The binder covers a largely helical surface of human DDX59, a probable ATP-dependent RNA helicase, where hydrophobic side chains lie among lysines and acidic residues.

Target sequence: NVRQIILWVEDPAKKKKLFEILNDKKLFKPPVLVFVDCKLGADLLSEAVQKITGLKSISIHSEKSQIERKNILKGLLEGDYEVVVSTGVLGRGLDLISVRLVVNFDMPSSMDEYVHQIGRVGRLGQNGTAITFINNNSKRLFWDIAKRVKPTGSILPPQLLNSP

Starting antibody Fv: VH: QVQLQESGPGLVKPSQTLSLTCTVSGYTFTDYWIHWVRQAPGQGLEWMGIITPSGGHTSYAQKFKDRLTISKDTSKNQVVLTMTNMDPVDTATYYCARLHWDLSGDYFDYWGHGTLVTVSS VL: DIVMTQTPLSLPVTPGEPASISCRASQSVYKYLAWYQQKPGQAPRLLIYDASNRATGIPPRFSGSGYGTDFTLTINNIESEDAAYYFCQQRSDNPLTFGEGTKVEIK

Predicted structure:
């Protein structure tokens, strides 16, 4: 089962919030998978995570070869990486990844992608957490997010609930 | 103060190899990505490729993949573009630029002045 | 490759009045759109990053908006020094691509 947490985070505050999550002993449970919108952003953020937190971090996206992606995912499962920063399209092997924490640094563009991304959390019988950063850039999905998350009992940001 | 400066030959003959150097000062060289962009006379800008802060990874536009290499010499604060098999259509001004990171965002804030490379027999 | 289409390609302006330049991406680039100014013989200068954030030192008369595929650069109170070429650039997907440019010139 997946605990879904929705946080209101404006774009300039997203990096700081991520580092707070990664330093929070109750939330940070490696391996961690962080989803972002763009390939360059994945590369930049993974290097920043390593520099700022000291955690072993790497990016994965479609510009990396299938062999590179396979080795990265193997390394994540074996503990060589504590944090992987990915775009939403990981290719083959994604369904085999099970992590304790997912952070949607950028809200995916569709609810189908959202469901797929949070589905990386947990294994058989294990609980996990998915944290999603949201702001007005994803306004068209606010109703769908509320509909999915509200029944789980998680508190939704007032900025999302008060949006027309 | 951040500065980037391109240097290299102004003239290259067809089929020869171009080597351009981007020298970076005014910040910690290993903290930023460096990319190369060219602009043919009277034309728009064309992205060529980028190299990571660590220098361990590069990404190239597909059209250049077979003949472009970008490398980094952190001891000299230099990024080097090497492009083989030059052709007159490669005549352009070549720029290096950095991608800046901070807690509030990522952006391409500083560009070198550019160096014109003419490919002619 | 993501195609960035700018309109107009030429924009005559009167000082003191506003001007707008449109940039359309062939697929969503989310917020990852930058605007640059380039004067003849000079390198591009970053104006706006991530669709709407002004770069350091850029006067407030420059503003950007948009998300996804449709983006706008607005220059309020045009000044004579604003005559230049303006380019959009996406950084959502490789290769990073630029618009064709818009020449802004004083009437």
């Amino acid at each position: 089962n997946v605990r879904q947490i929705i946080l209101w985070v404006e774009d300039p505050a997203k990096k700081k919030k991520l580092f707070e999550i990664l330093n929070d002993k109750k939330l940070f449970k490696p391996p961690v998978l962080v989803f972002v919108d763009c390939k360059l952003g994945a590369d930049l953020l993974s290097e920043a995570v390593q520099k700022i937190t000291g955690l072993k971090s790497i990016s994965i996206h479609s510009e990396k070869s299938q062999i590179e992606r396979k080795n990265i995912l193997k390394g994540l499962l074996e503990g060589d990486y504590e944090v992987v920063v990915s775009t939403g399209v990981l290719g083959r092997g994604l369904d085999l990844i099970s992590v304790r924490l997912v952070v949607n640094f950028d809200m995916p563009s569709s609810m189908d992608e959202y469901v797929h991304q949070i589905g990386r959390v947990g294994r058989l019988g294990q609980n996990g957490t998915a944290i999603t950063f949201i702001n007005n850039n994803s306004k068209r999905l606010f109703w769908d997010i509320a509909k999915r998350v509200k029944p789980t009992g998680s508190i939704l940001p007032p900025q999302l609930l008060n949006s027309p | 103060q951040v500065q980037l400066q391109e240097s290299g030959p102004g003239l290259v003959k067809p089929s020869q190899t171009l080597s351009l150097t981007c020298t970076v000062s005014g910040y910690t060289f290993t903290d930023y990505w460096i990319h190369w962009v060219r602009q043919a006379p009277g034309q728009g800008l064309e992205w060529m490729g980028i190299i990571t802060p660590s220098g361990g990874h590069t990404s190239y536009a597909q059209k250049f993949k077979d003949r472009l290499t970008i490398s980094k010499d952190t001891s000299k604060n230099q990024v080097v573009l090497t492009m083989t098999n030059m052709d007159p259509v490669d005549t352009a001004t070549y720029y290096c630029a950095r991608l800046h990171w901070d807690l509030s965002g990522d952006y391409f804030d500083y560009w070198g002045h550019g160096t014109l490379v003419t490919v002619s027999s | 490759d993501i195609v960035m289409t700018q309109t107009p390609l030429s924009l005559p302006v009167t000082p003191g009045e506003p001007a707008s330049i449109s940039c359309r991406a062939s697929q969503s680039v989310y917020k990852y759109l930058a605007w640059y100014q380039q004067k003849p013989g000079q390198a591009p200068r970053l104006l706006i990053y991530d669709a709407s954030n002004r770069a350091t030192g850029i006067p407030p008369r420059f503003s950007g908006s948009g998300y996804g595929t449709d983006f706008t650069l607005t220059i309020n109170n045009i000044e004579s020094e604003d005559a230049a070429y303006y380019f959009c650039q996406q950084r959502s997907d490789n290769p990073l691509t630029f618009g064709e440019g818009t020449k802004v010139e004083i009437k």

Binder residues carry H: (heavy chain) or L: (light chain), and target residues have no prefix. Numbering is sequential along each chain. All structures and effects here come from computation rather than experiment.

## Mutant 1

What does H:D106->F do in CDR-H3?

It is predicted to weaken binding greatly. The aspartate forms a salt bridge with K15 and rests against L44, whereas the mutant cannot be placed reliably on the target. Lost charge, added bulk or both may be responsible.

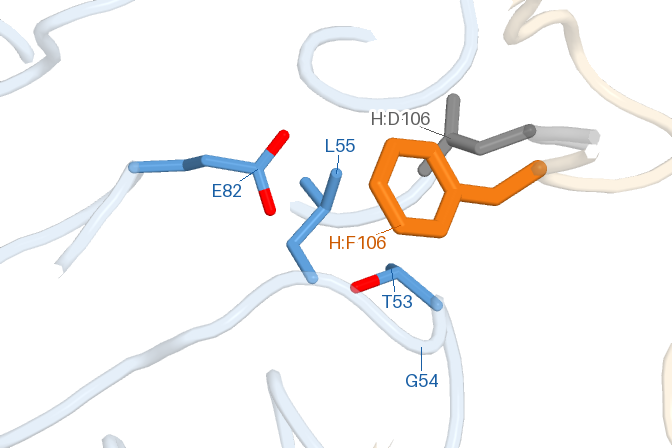
H:D106->F with the parent overlaid on the mutant's pose, showing the old side chain in gray, the new in orange, and target T53, G54, L55 and E82 in blue. Here and below, any dashes link polar atoms that lie close in one sampled model; the description keeps to bonds found in a majority of the models.

## Mutant 2

How does the smaller H:D106->V fare?

Predicted binding is again far weaker, with no dependable pose. Valine is close to aspartate in size but cannot pair with K15, which points to charge more than bulk.

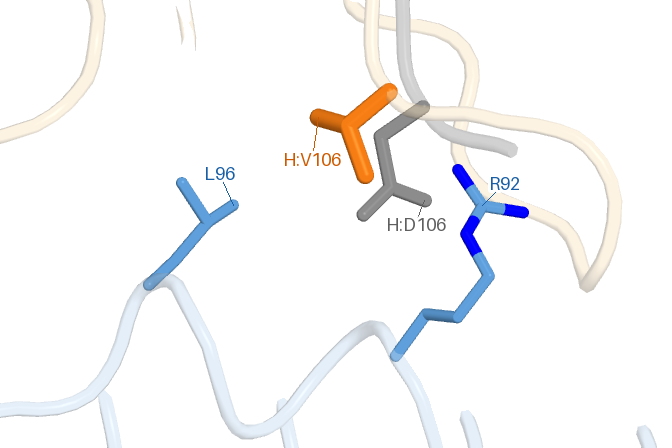
H:D106->V with the parent overlaid, beside R92 and L96.

## Mutant 3

What follows from H:D106->E?

This replacement is predicted to strengthen binding. Glutamate keeps the K15 salt bridge, though the L44 contact is absent here. Its extra methylene may let the charges meet more comfortably. This mutant becomes the parent sequence, the design on which further replacements are made and judged.

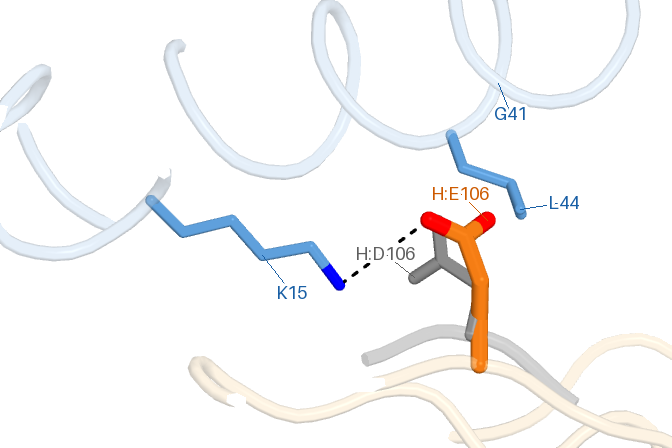
H:D106->E with K15, G41 and L44.

## Mutant 4

What is the effect of H:W101->F in CDR-H3?

Modelled binding weakens sharply. The tryptophan lies against K15, F19, L44, A48 and I52, while the mutant has no trustworthy pose. Phenylalanine is also aromatic, but is probably too small to cover this mostly hydrophobic patch.

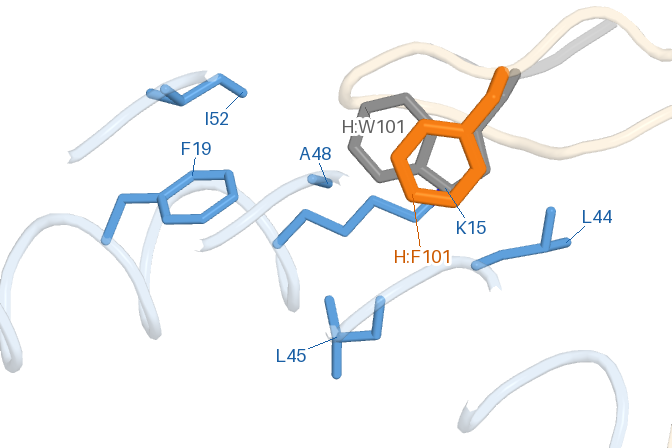
H:W101->F with K15, F19, L44, L45, A48 and I52.

## Mutant 5

How does CDR-H3 respond to H:L99->V?

Binding is predicted to weaken greatly. Leucine touches L44, and with valine the binder's placement becomes uncertain. The shorter, beta-branched side chain may fall short of L44 or disturb the base of the loop.

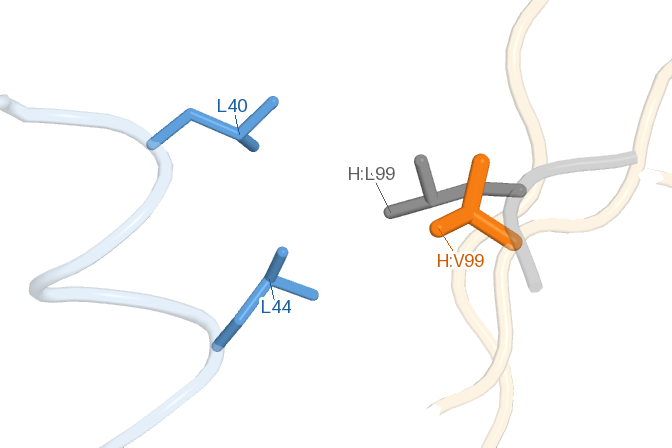
H:L99->V with L40 and L44.

## Mutant 6

What happens with H:E106->K?

It is predicted to weaken binding severely. The glutamate that pairs with K15 gives way to a positive charge, and no reliable pose emerges. Repulsion is plausible, and all the variants here suggest that this position needs an acid.

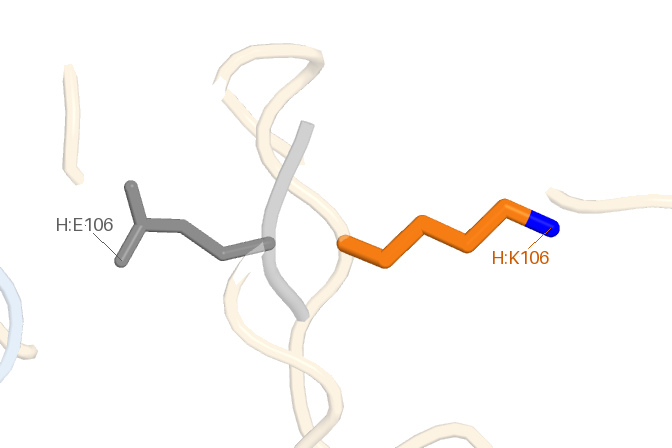
H:E106->K with the parent overlaid and no target residue drawn.

## Mutant 7

Does H:S104->K in CDR-H3 alter binding?

Predicted binding is essentially unchanged, so serine stays. Serine only grazes P12, while lysine lies against it. Elsewhere, gains such as a hydrogen bond from H:H57 to D43 may offset losses such as the one between the H:G105 backbone and K15.

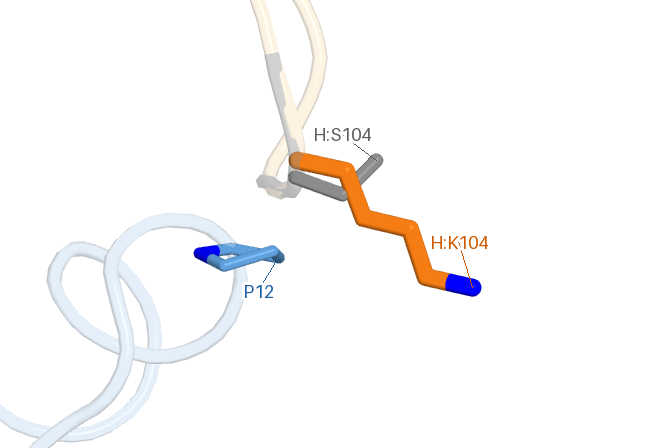
H:S104->K beside P12.

## Mutant 8

What does L:K31->M do in CDR-L1?

It is predicted to weaken binding. Both side chains touch D11, but neutral methionine cannot keep lysine's salt bridge to it. New contacts, including those of H:P53 and H:S54 with E47, apparently do not compensate.

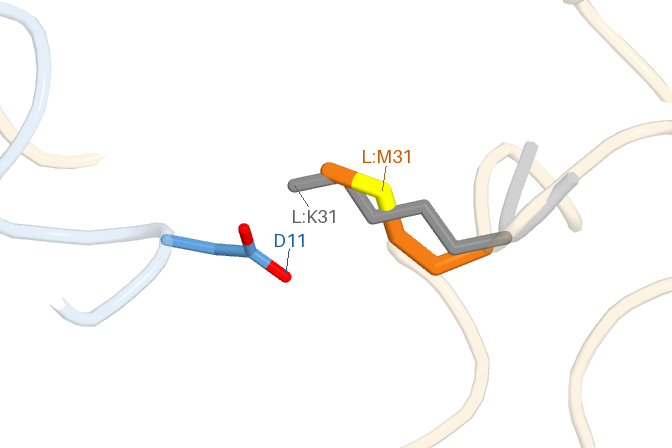
L:K31->M beside D11.

## Mutant 9

And what of L:K31->R?

Binding is predicted to strengthen, and arginine joins the parent sequence. It keeps the D11 salt bridge and adds one to target D106, while H:L99 gains contact with L40. The broad guanidinium group can span both acids, which seems to outweigh its closeness to the positive K14.

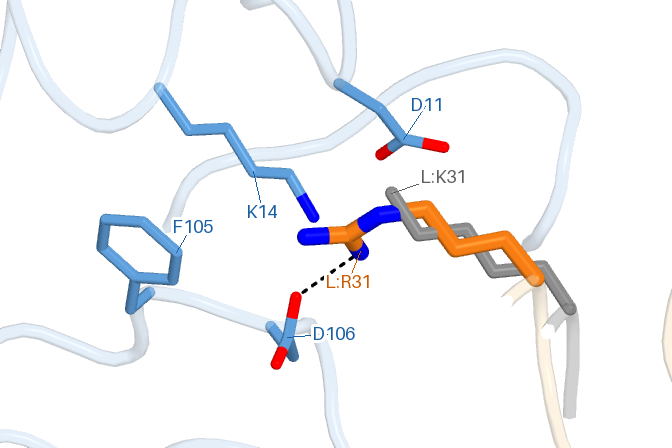
L:K31->R with target D11, K14, F105 and D106.

## Mutant 10

How does H:L103->E in CDR-H3 turn out?

The prediction is much weaker binding. Leucine sits against K15 and F19, and the mutant finds no convincing pose. Despite the nearby lysines, a carboxylate is probably costly to bury against the F19 ring.

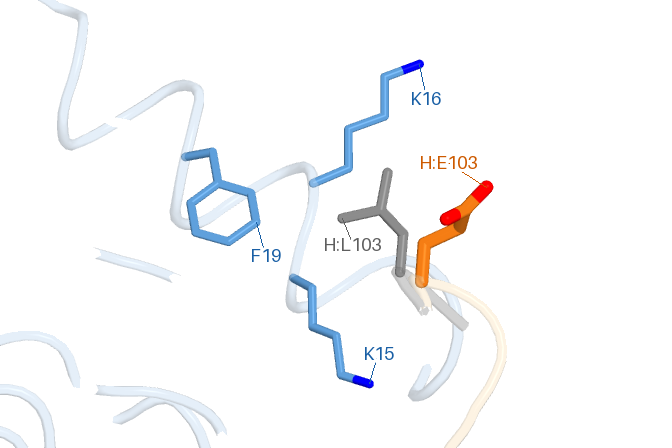
H:L103->E with K15, K16 and F19.

## Mutant 11

What does H:L103->W do at the same site?

It is predicted to strengthen binding and is carried forward. Tryptophan retains the contacts with K15 and F19 and extends to K16 and I52, although L:D93 no longer packs against K39. The large ring likely covers more hydrophobic surface, including the lysines' aliphatic stems.

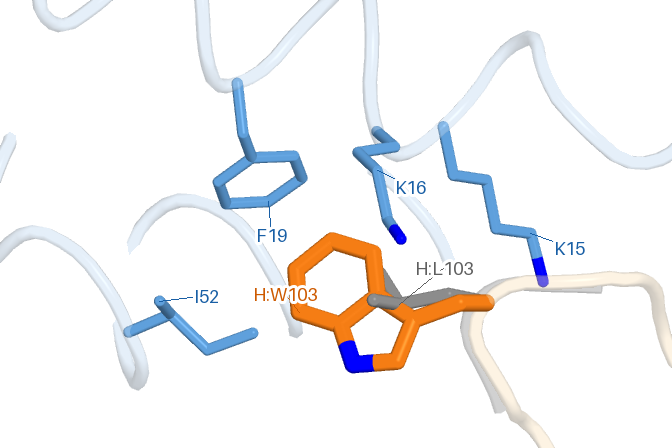
H:L103->W with K15, K16, F19 and I52.

## Mutant 12

What comes of H:W33->N + H:L99->I + L:R31->H?

Together they are predicted to weaken binding greatly. In the parent sequence, H:W33 of CDR-H1 covers L40, D43 and L44 and hydrogen-bonds to E47, H:L99 touches L40 and L44, and L:R31 pairs with target D11 and D106. The mutant has no reliable pose, and the loss cannot be assigned to any one replacement.

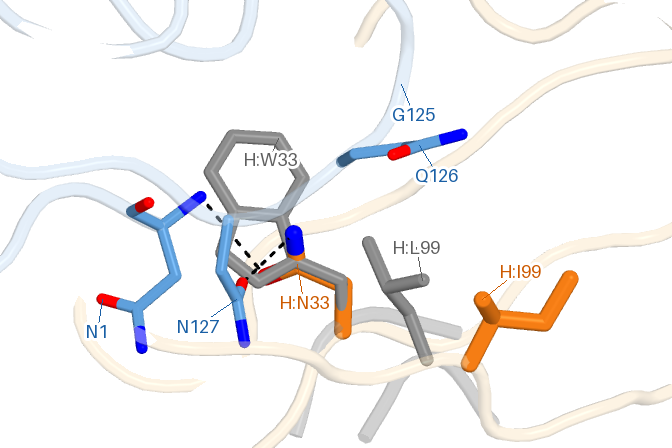
H:W33->N + H:L99->I with the parent overlaid, beside N1, G125, Q126 and N127.

## Mutant 13

How does H:L99->M + L:N94->H compare?

Computed binding is far weaker. The pair alters the leucine against L40 and L44 and the CDR-L3 asparagine that hydrogen-bonds to E63. The resulting pose is too uncertain to interpret, and either replacement or both could be responsible.

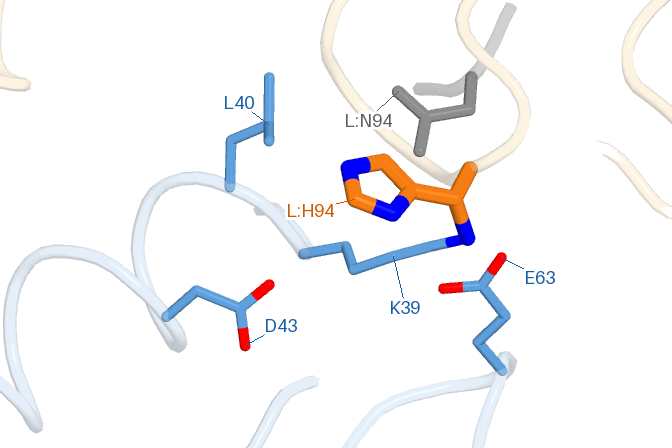
L:N94->H with K39, L40, D43 and E63.

## Mutant 14

What results from H:W33->K + H:G105->Y + L:N94->H?

This set is expected to weaken binding sharply. It replaces the ring over L40 and L44, the CDR-H3 glycine whose backbone bonds to K15, and the asparagine facing E63. No dependable pose remains. Lost packing or a crowded loop could contribute, but the effects cannot be separated.

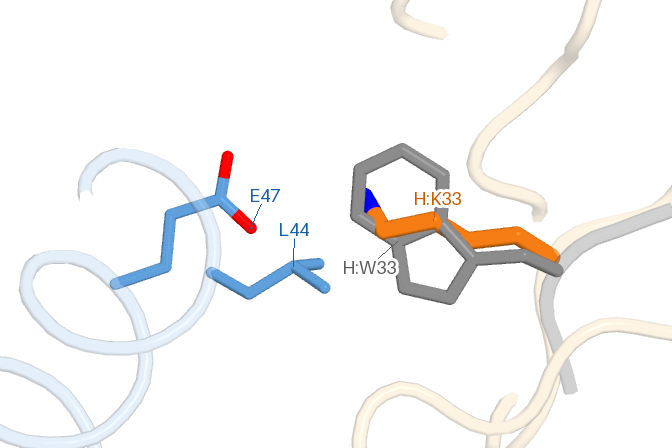
H:W33->K with the parent overlaid, beside L44 and E47.

## Mutant 15

What does H:T52->N + L:Y30->S + L:N94->Y do?

The combination is predicted to strengthen binding and becomes the parent sequence. In CDR-H2, H:N52 hydrogen-bonds to E47, where threonine has no consistent contact. In CDR-L1, L:S30 trades tyrosine's packing against D37 for a hydrogen bond. L:Y94 gives up the hydrogen bond to E63 but still touches it, lies along K39 and L40, and bonds to D43.

Nearby, L:Y32 gains a hydrogen bond to D37, while K39 gains a backbone bond with L:S92 and contact with L:D93. Neutral hydrogen-bond donors plausibly suit these acidic residues, though no single replacement can be credited.

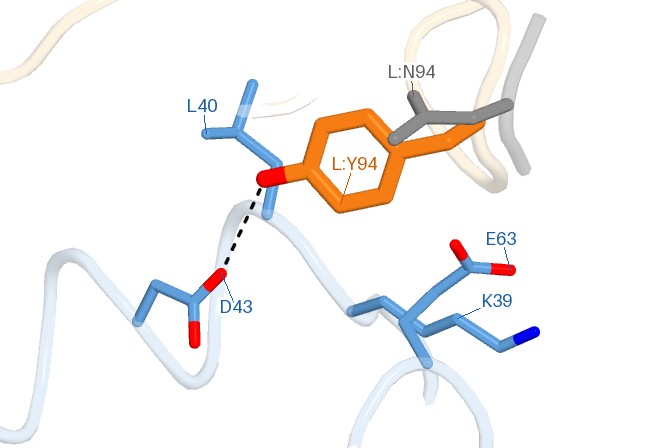
L:N94->Y with K39, L40, D43 and E63.

## Mutant 16

How does L:S30->H affect binding?

Predicted binding stays about level, and serine is retained. Histidine rests against D37 in place of serine's hydrogen bond, suggesting that either kind of contact serves here.

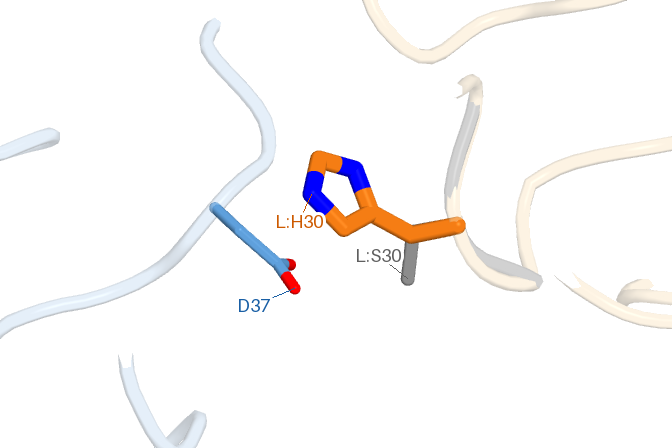
L:S30->H beside D37.

## The top-ranked design

Mutant 15 ranks highest and is predicted to bind far more strongly than the starting antibody. It carries H:T52->N + H:L103->W + H:D106->E + L:Y30->S + L:K31->R + L:N94->Y.

Final sequence: VH: QVQLQESGPGLVKPSQTLSLTCTVSGYTFTDYWIHWVRQAPGQGLEWMGIINPSGGHTSYAQKFKDRLTISKDTSKNQVVLTMTNMDPVDTATYYCARLHWDWSGEYFDYWGHGTLVTVSS VL: DIVMTQTPLSLPVTPGEPASISCRASQSVSRYLAWYQQKPGQAPRLLIYDASNRATGIPPRFSGSGYGTDFTLTINNIESEDAAYYFCQQRSDYPLTFGEGTKVEIK

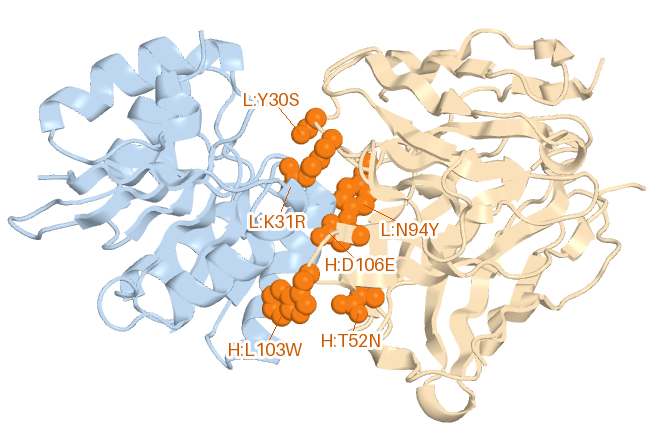
The whole final complex, with the target pale blue, the binder pale orange and side chains that differ from the start as orange spheres.

## What this target wants

The predictions favor an interface built around CDR-H3. They call for an acid at H:106 to pair with K15, preferably glutamate, and tryptophans at H:101 and H:103 to cover the patch around F19, A48 and I52. Leucine at H:99 joins H:W33 over L40 and L44, although that tryptophan is replaced only in combinations.

On the light chain, they favor a positive residue at L:31, especially arginine reaching target D11 and D106. The donors H:N52, L:S30 and L:Y94 are favored as a group, facing E47, D37 and D43 respectively. H:104 and L:30 show some tolerance.

The predictions argue against hydrophobic or positive residues at H:106, smaller side chains at H:99 or H:101, an acid at H:103, and removing the charge at L:31.